A phenylalanine on one of its helices offers a broad, nonpolar landmark on the surface of a head-tail connector protein from Sulfuricurvum sp. Leucines and a valine lie around the ring, with charged side chains and stretches of strand farther out. The binder set against this site is an 84-residue minibinder built from two helices. None of the binders described here has been made or assayed, and both the structures and the effects on binding are computed.

Target sequence: MGLVLKTAPLTAPVTVEEAKAHLNILSAEDDLLIEFLIGVATEQAEEITNRQLMRATYEMTMEILPDRFEIKKPPLNAVEKIEYIPDGMSSYALLDPSAYMVDTTVEPGVIIRRNDATYPSISWMVNAVRVTFIAGYADAASVPKSIKQWMLIRIATLFEHREEIVVGVSVTPIQNNYNDYLISKYRVISL

Starting binder: HERRREASKQFFLQLLLNQIAKLMRRLIEQIEYIERQRRRRRDRDDEERRERYEEDREEQEKQIAALRKRLAKLLKVLLQLLAQ

In silico complex, binder last:
């Protein structure tokens, strides 16, 4: 089973302005640094939660097409298409979208063959099935506020190193227990 | 003290270089993908495949432009860090 990012998000869950407000920074001097730290915090939040925060398009490959399977990159926004290599062939064909249903109301999202449909004969090979899907919350406002708060606290912790470089003093880090609480309920276990 | 300042600088440098390497790898992969698709299109084109190719190419070029912009910003942050 493989997973490849096809189209990356163009926006972040928190803005430079939101981060600056949290840091109580008024000048634009550190805007590029803060933008970098937003990127780092976004990746870390996604790694901890196994979630996609801002909308991205992925390709997932499988050897078989099960009657029911999960997209383990919540939240599932949409399934663009499912492709397969027909038995005896070497190139992908489009699976009729009327053959399956997509449940985006649960996490992880689920793809289920319709009761009255039959999946075609599929070649027995690596990557015989390819699912193209969109994962992520609808927009930045839809990202859970506790995840965004976790990110802001993380950005502040990382920004501490900037102050140590310039000022030469250490600041007390934010408590990890509270930070873990903010994000832990959104963690998806991949089994 | 001076050891903590240097340790913080090295911490930022490592984070930053990791991000730069990821973006460079992604950028190279996108460029190579576009070049492979361009060769295939020229060899076996019909009207419908040409239209799908052009739509995919436009999306991939948007991704490349965004990656280049992000990389330029990270390089500016790197230069700022090294100037300290």

That phenylalanine is the target's F36, and in the starting model the binder's L15, L16, Q19 and L74 gather around it. Toward one end of the site, the beginning of the binder's first helix lies along the target's L158, H161, E164 and I165. Toward the other, the binder reaches the target's L5 through A8. Each mutant carries one substitution and is compared with the parent, the best design up to that point, which is initially the starting binder.

The substitution S8H, near the start of the binder's first helix, is predicted to be damaging. In the parent, the small serine sits against the target's H161 and forms hydrogen bonds with it and with E164. Histidine gives up these bonds and rests on the target's I165 instead, while the binder's F12 loses touch with the target's L33 and L37. An imidazole can also form hydrogen bonds, but it probably holds its polar atoms too far from the helix to use the same partners.

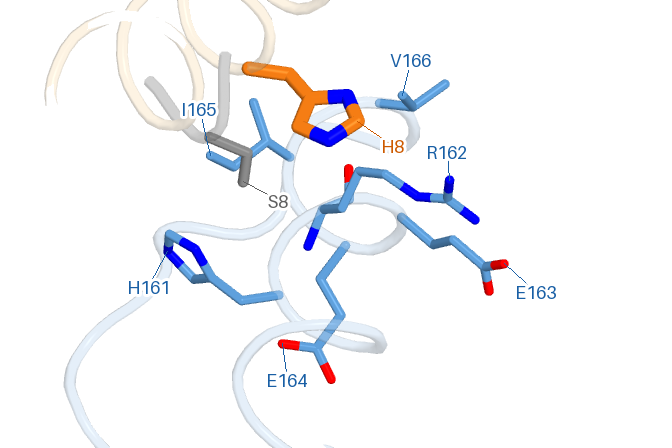
S8H is shown with the target's H161, E164 and I165, the old side chain in gray, the new one in orange and target residues in blue. The close-ups each come from a single predicted structure, whose polar contacts are dashed; the description keeps to bonds found in a majority of the models.

F12Y, one turn along the same helix, leaves predicted affinity about where it was. The parent's phenylalanine lies among the target's L33, L37, L158 and R162. Tyrosine keeps all but L37, adds H161 and I165, and makes a hydrogen bond to the backbone of L158. The binder's L81 also settles against the target's I165. These additions bring no clear benefit, perhaps because the new bond only repays the cost of taking a hydroxyl out of water. Phenylalanine stays in the parent.

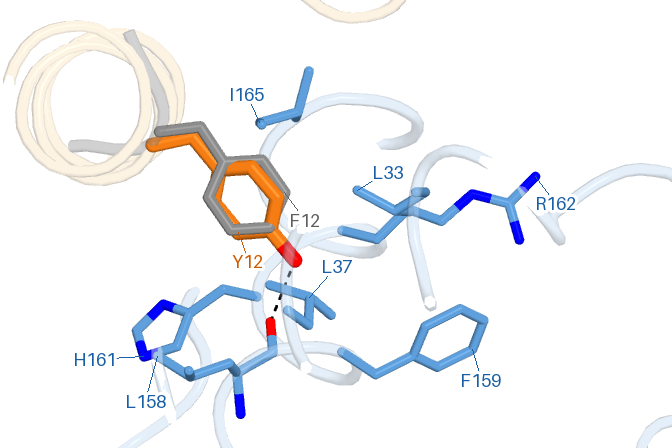
F12Y is shown with the target's L33, L37, L158, H161, R162 and I165.

With F12W, predicted affinity falls. Tryptophan retains the contacts with the target's L37, L158 and R162, exchanges L33 for F36, and hydrogen bonds to the backbone of R162. Far away, the binder's D56 gains a salt bridge to the target's K6, and the binder's R26 loses its bond to the backbone of the target's L5. The contacts alone do not explain the loss, though the double ring may be too bulky to fit without shifting the binder.

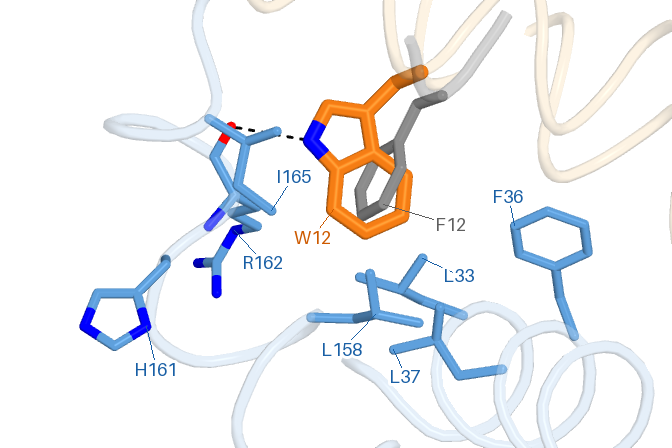
F12W is shown with the target's L33, F36, L37, L158 and R162.

The S8K mutant also scores below the parent in the prediction. Lysine might seem a natural partner for the target's E164, but it only lies against that residue and I165, with no salt bridge, and the serine's hydrogen bonds are gone. The distant contacts of the binder's D56 and R26 change just as they do with F12W. Both larger replacements abandon the target's H161, which suggests that position 8 needs a short polar side chain.

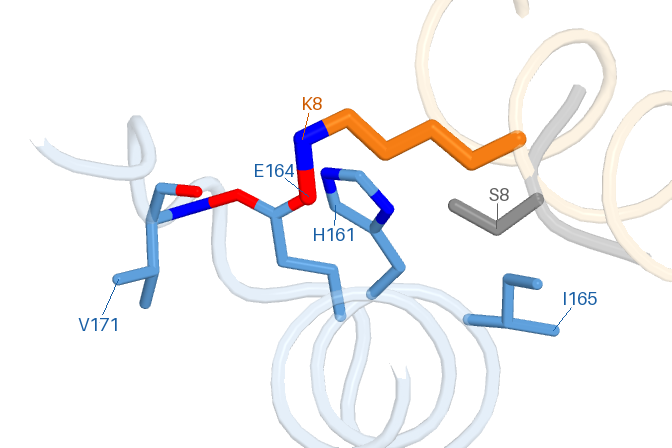
S8K is shown with the target's H161, E164 and I165.

On the binder's second helix, L74N is predicted to be tolerated. Leucine rests against the target's F36, whereas the polar asparagine only grazes the ring. Weakening a nonpolar contact would ordinarily cost something, but this one seems to be secondary, possibly because the first helix already covers much of F36. With no advantage in sight, the substitution is not carried forward.

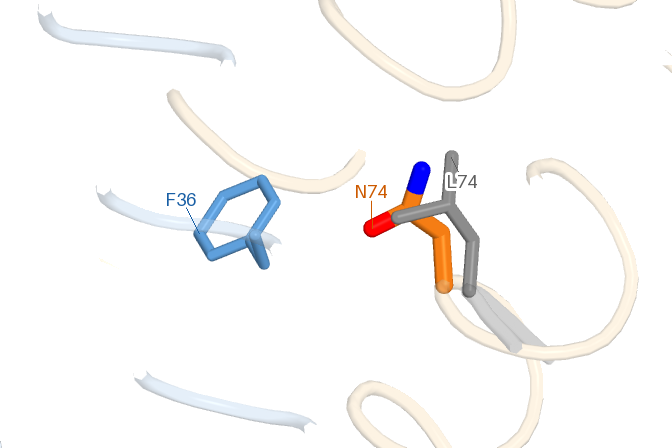
L74N is shown beside the target's F36.

F11Y, back on the first helix, comes out level with the parent in the prediction. Phenylalanine lies against the target's L158 and H161. Tyrosine no longer holds those contacts, but its hydroxyl forms a hydrogen bond with the target's R154. One kind of interaction appears to compensate for the other, and the parent keeps F11.

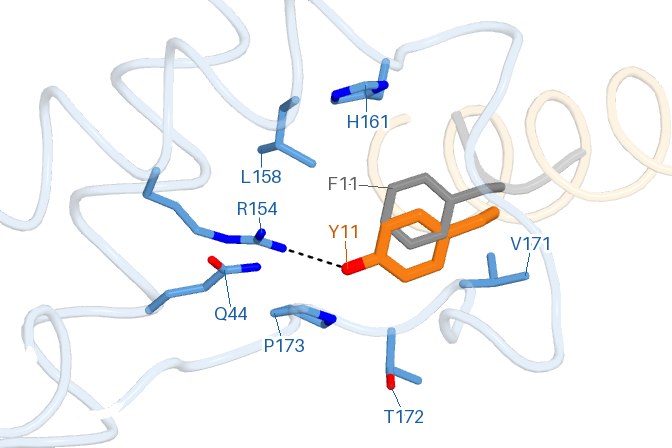
F11Y is shown with the target's R154, L158 and H161.

Reversing a charge on the second helix with K76E has no clear effect on predicted affinity. Lysine and glutamate both lean on the target's L32. Each has methylene groups between the backbone and its charged tip, and these are presumably what the leucine meets, so the sign of the charge matters little. Lysine is retained.

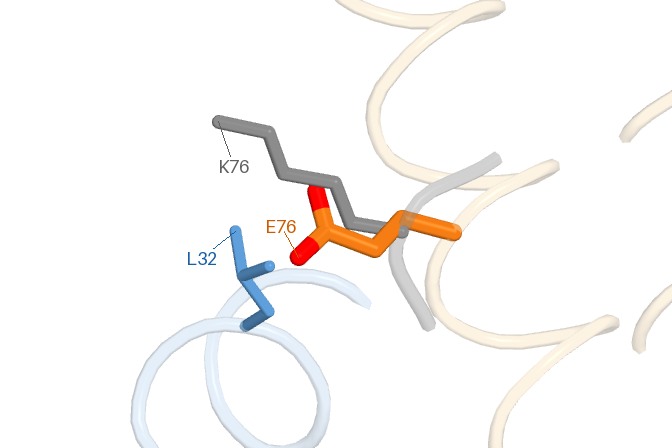
K76E is shown beside the target's L32.

F11T brings a predicted loss. Where the phenyl ring reaches the target's L158 and H161, threonine makes no lasting contact with the target. Its short, branched side chain probably cannot span the gap, and unlike tyrosine it finds no substitute partner. Threonine is also a relatively poor helix former, which may add to the cost.

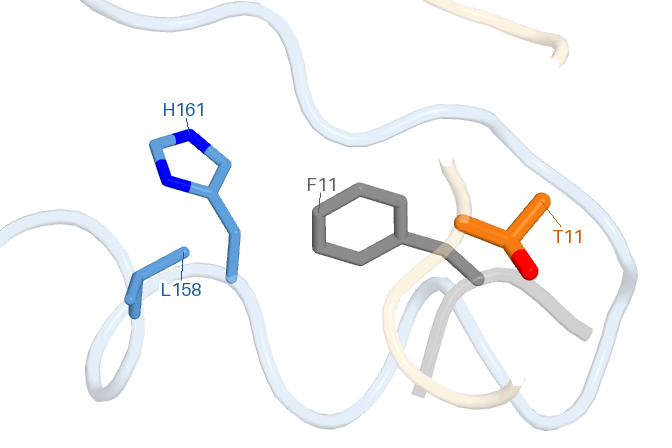
F11T is shown with the target's L158 and H161.

The F11H mutant comes out behind in the prediction. Histidine preserves a flat aromatic ring, yet it too lets go of the target's L158 and H161 and forms nothing stable in their place. Aromatic character alone is evidently insufficient. Taken together, the variants suggest that position 11 must engage the target, either through the nonpolar surface of phenylalanine or through the long polar reach of tyrosine.

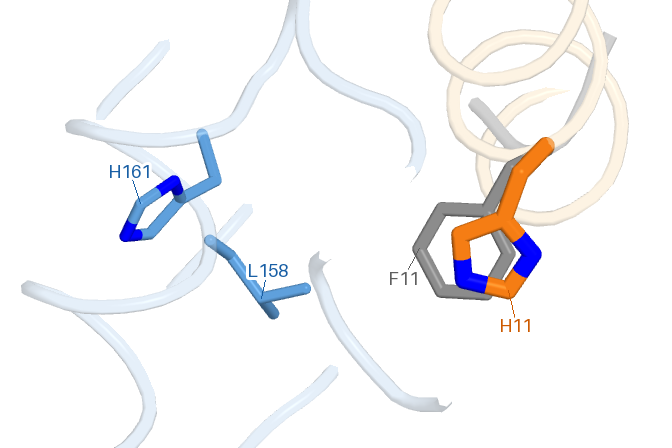
F11H is shown with the target's L158 and H161.

Near the end of the second helix, L81I is predicted to be neutral. Both isomers merely brush the target's I165, so moving the branch point changes little at the interface. The binder's F12 loses its contact with the target's L37 without evident penalty, a reason for caution about blaming that contact when it disappears in other mutants. The parent is unchanged.

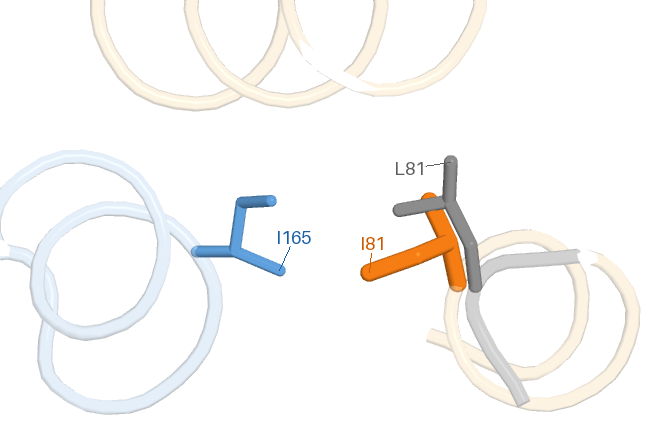
L81I is shown beside the target's I165.

Predicted affinity holds steady with Q84E, at the binder's last residue. Glutamine skims the target's R162, I165 and V166, and glutamate keeps only a faint contact with I165. The new negative charge makes no salt bridge with R162, perhaps because a chain end is too mobile and exposed to hold one. This substitution is also left behind.

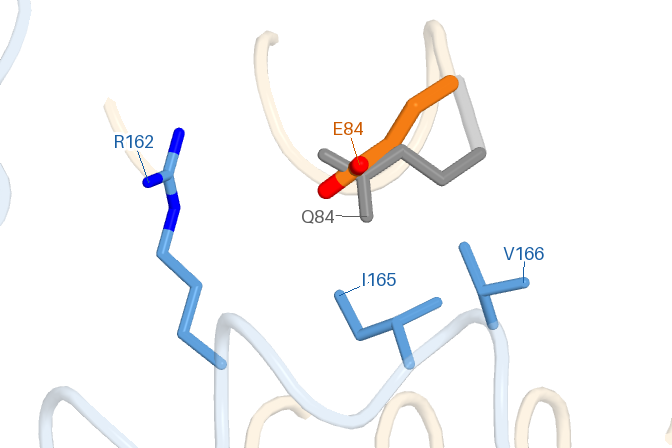
Q84E is shown with the target's R162, I165 and V166.

For L16F, in the first helix, predicted affinity falls sharply. Leucine and phenylalanine both contact the target's F36, so the difference appears in their surroundings. The binder's F12 comes away from the target's L33 and L37, and the binder's K73 no longer lies against the target's E35. A new hydrogen bond from the binder's Q30 to the backbone of the target's K6 does not make up for this. A plausible reading is that leucine already fills the space, and that a larger, rigid ring wedges the neighboring contacts apart.

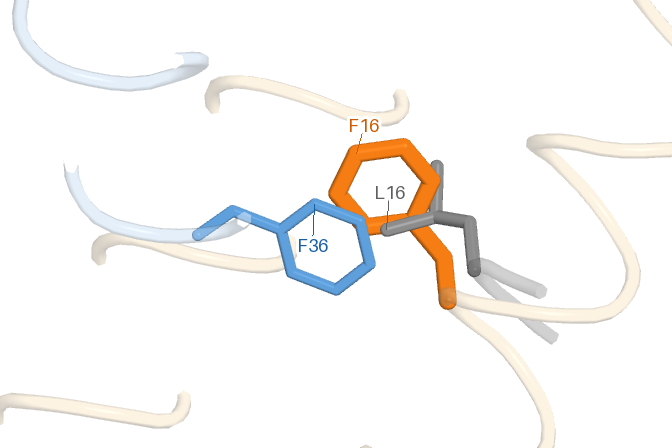
L16F is shown beside the target's F36.

R40E, at the far end of the first helix, is predicted to be advantageous. Arginine has no persistent partner on the target, but glutamate forms a salt bridge with the target's R130. The neighboring stretch of helix engages as well: the binder's Y33 lies against the target's K6 and hydrogen bonds to the target's E59, and the binder's Q30 bonds to the backbone of K6. The bond from the binder's R26 to the backbone of the target's L5 is lost. Replacing a positive charge with a negative one probably lets this arginine-rich end of the binder approach R130 and the strands around it. The mutant becomes the parent.

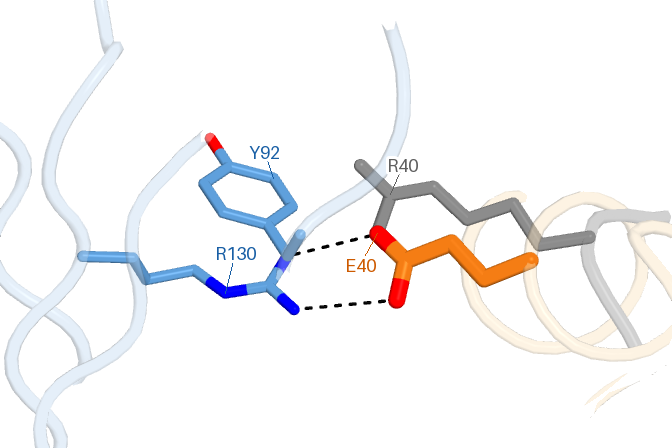
R40E is shown with the target's Y92 and R130, with the old binder laid onto the new pose.

Against this parent, Q60I on the second helix is a predicted loss. The glutamine hydrogen bonds to the backbone of the target's K6. Isoleucine has no polar group to do so and stays clear of the target. The binder's R36 loses its salt bridge with the target's E59, although it also escapes the like charge of R130, and the binder's F12 trades the target's L37 for I165. The glutamine seems to help secure this polar end of the interface, and it is kept.

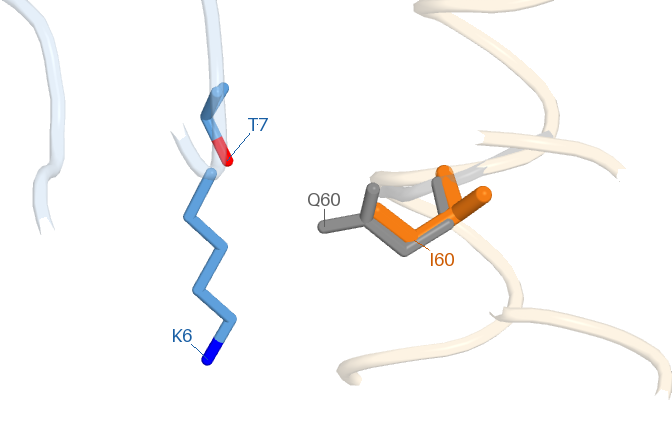
Q60I is shown with the target's K6 and T7.

With F12L, predicted affinity rises. In the current parent, phenylalanine touches the target's L33, L37, L158, H161 and R162. Leucine keeps only H161, and the binder's S8 loses its hydrogen bond to the target's E164, so the contacts do not account for the gain. Size offers a possible explanation: tryptophan is unfavorable, tyrosine is neutral, and the smaller leucine may let the helix sit with less strain. The larger rings were tried before R40E, however, so the comparison is imperfect. F12L is carried forward.

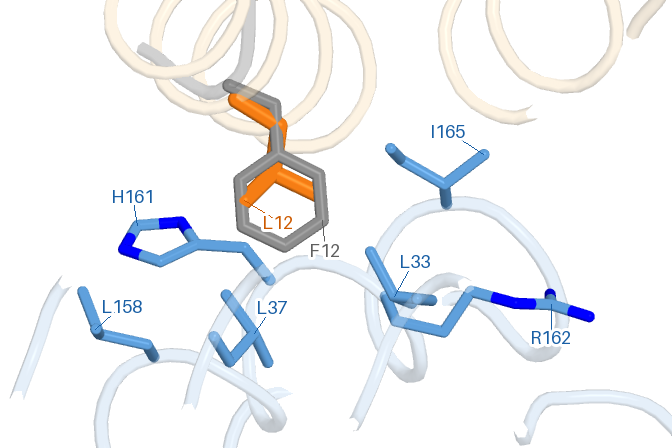
F12L is shown with the target's L33, L37, L158, H161 and R162.

The best design overall combines R40E and F12L. It comes out far ahead of the starting binder in the prediction, and its interface is modelled with confidence.

Final binder: HERRREASKQFLLQLLLNQIAKLMRRLIEQIEYIERQRRERRDRDDEERRERYEEDREEQEKQIAALRKRLAKLLKVLLQLLAQ

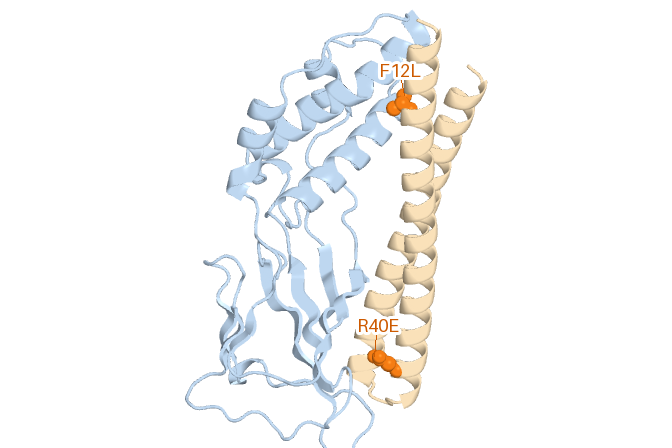
The final complex is shown with the target in pale blue, the binder in pale orange and the side chains changed by R40E and F12L as orange spheres.

For this target, the predictions favor a closely fitted nonpolar center with polar contacts on either side. The binder's L15, L16 and Q19 cover the target's F36, and position 16 does much better with leucine than with phenylalanine. Near the target's H161, the preference is for a small hydrogen-bonding serine at binder position 8, phenylalanine or tyrosine at 11, and leucine at 12. Larger side chains at 8, threonine or histidine at 11, and tryptophan at 12 are all disfavored.

At the opposite end, the models favor a glutamate at binder position 40 facing the target's R130, and a glutamine at 60, rather than isoleucine, to bond with the backbone of the target's K6. Salt bridges from the binder's R4, K22 and K73 to the target's E164, E43 and E35 are present in both the starting and final models, though no mutant tests them. Binder positions 74, 76, 81 and 84 accept the substitutions tried with little predicted effect. Throughout, the predictions favor side chains whose size and charge match their surroundings, even where a bulkier one would touch more of the target.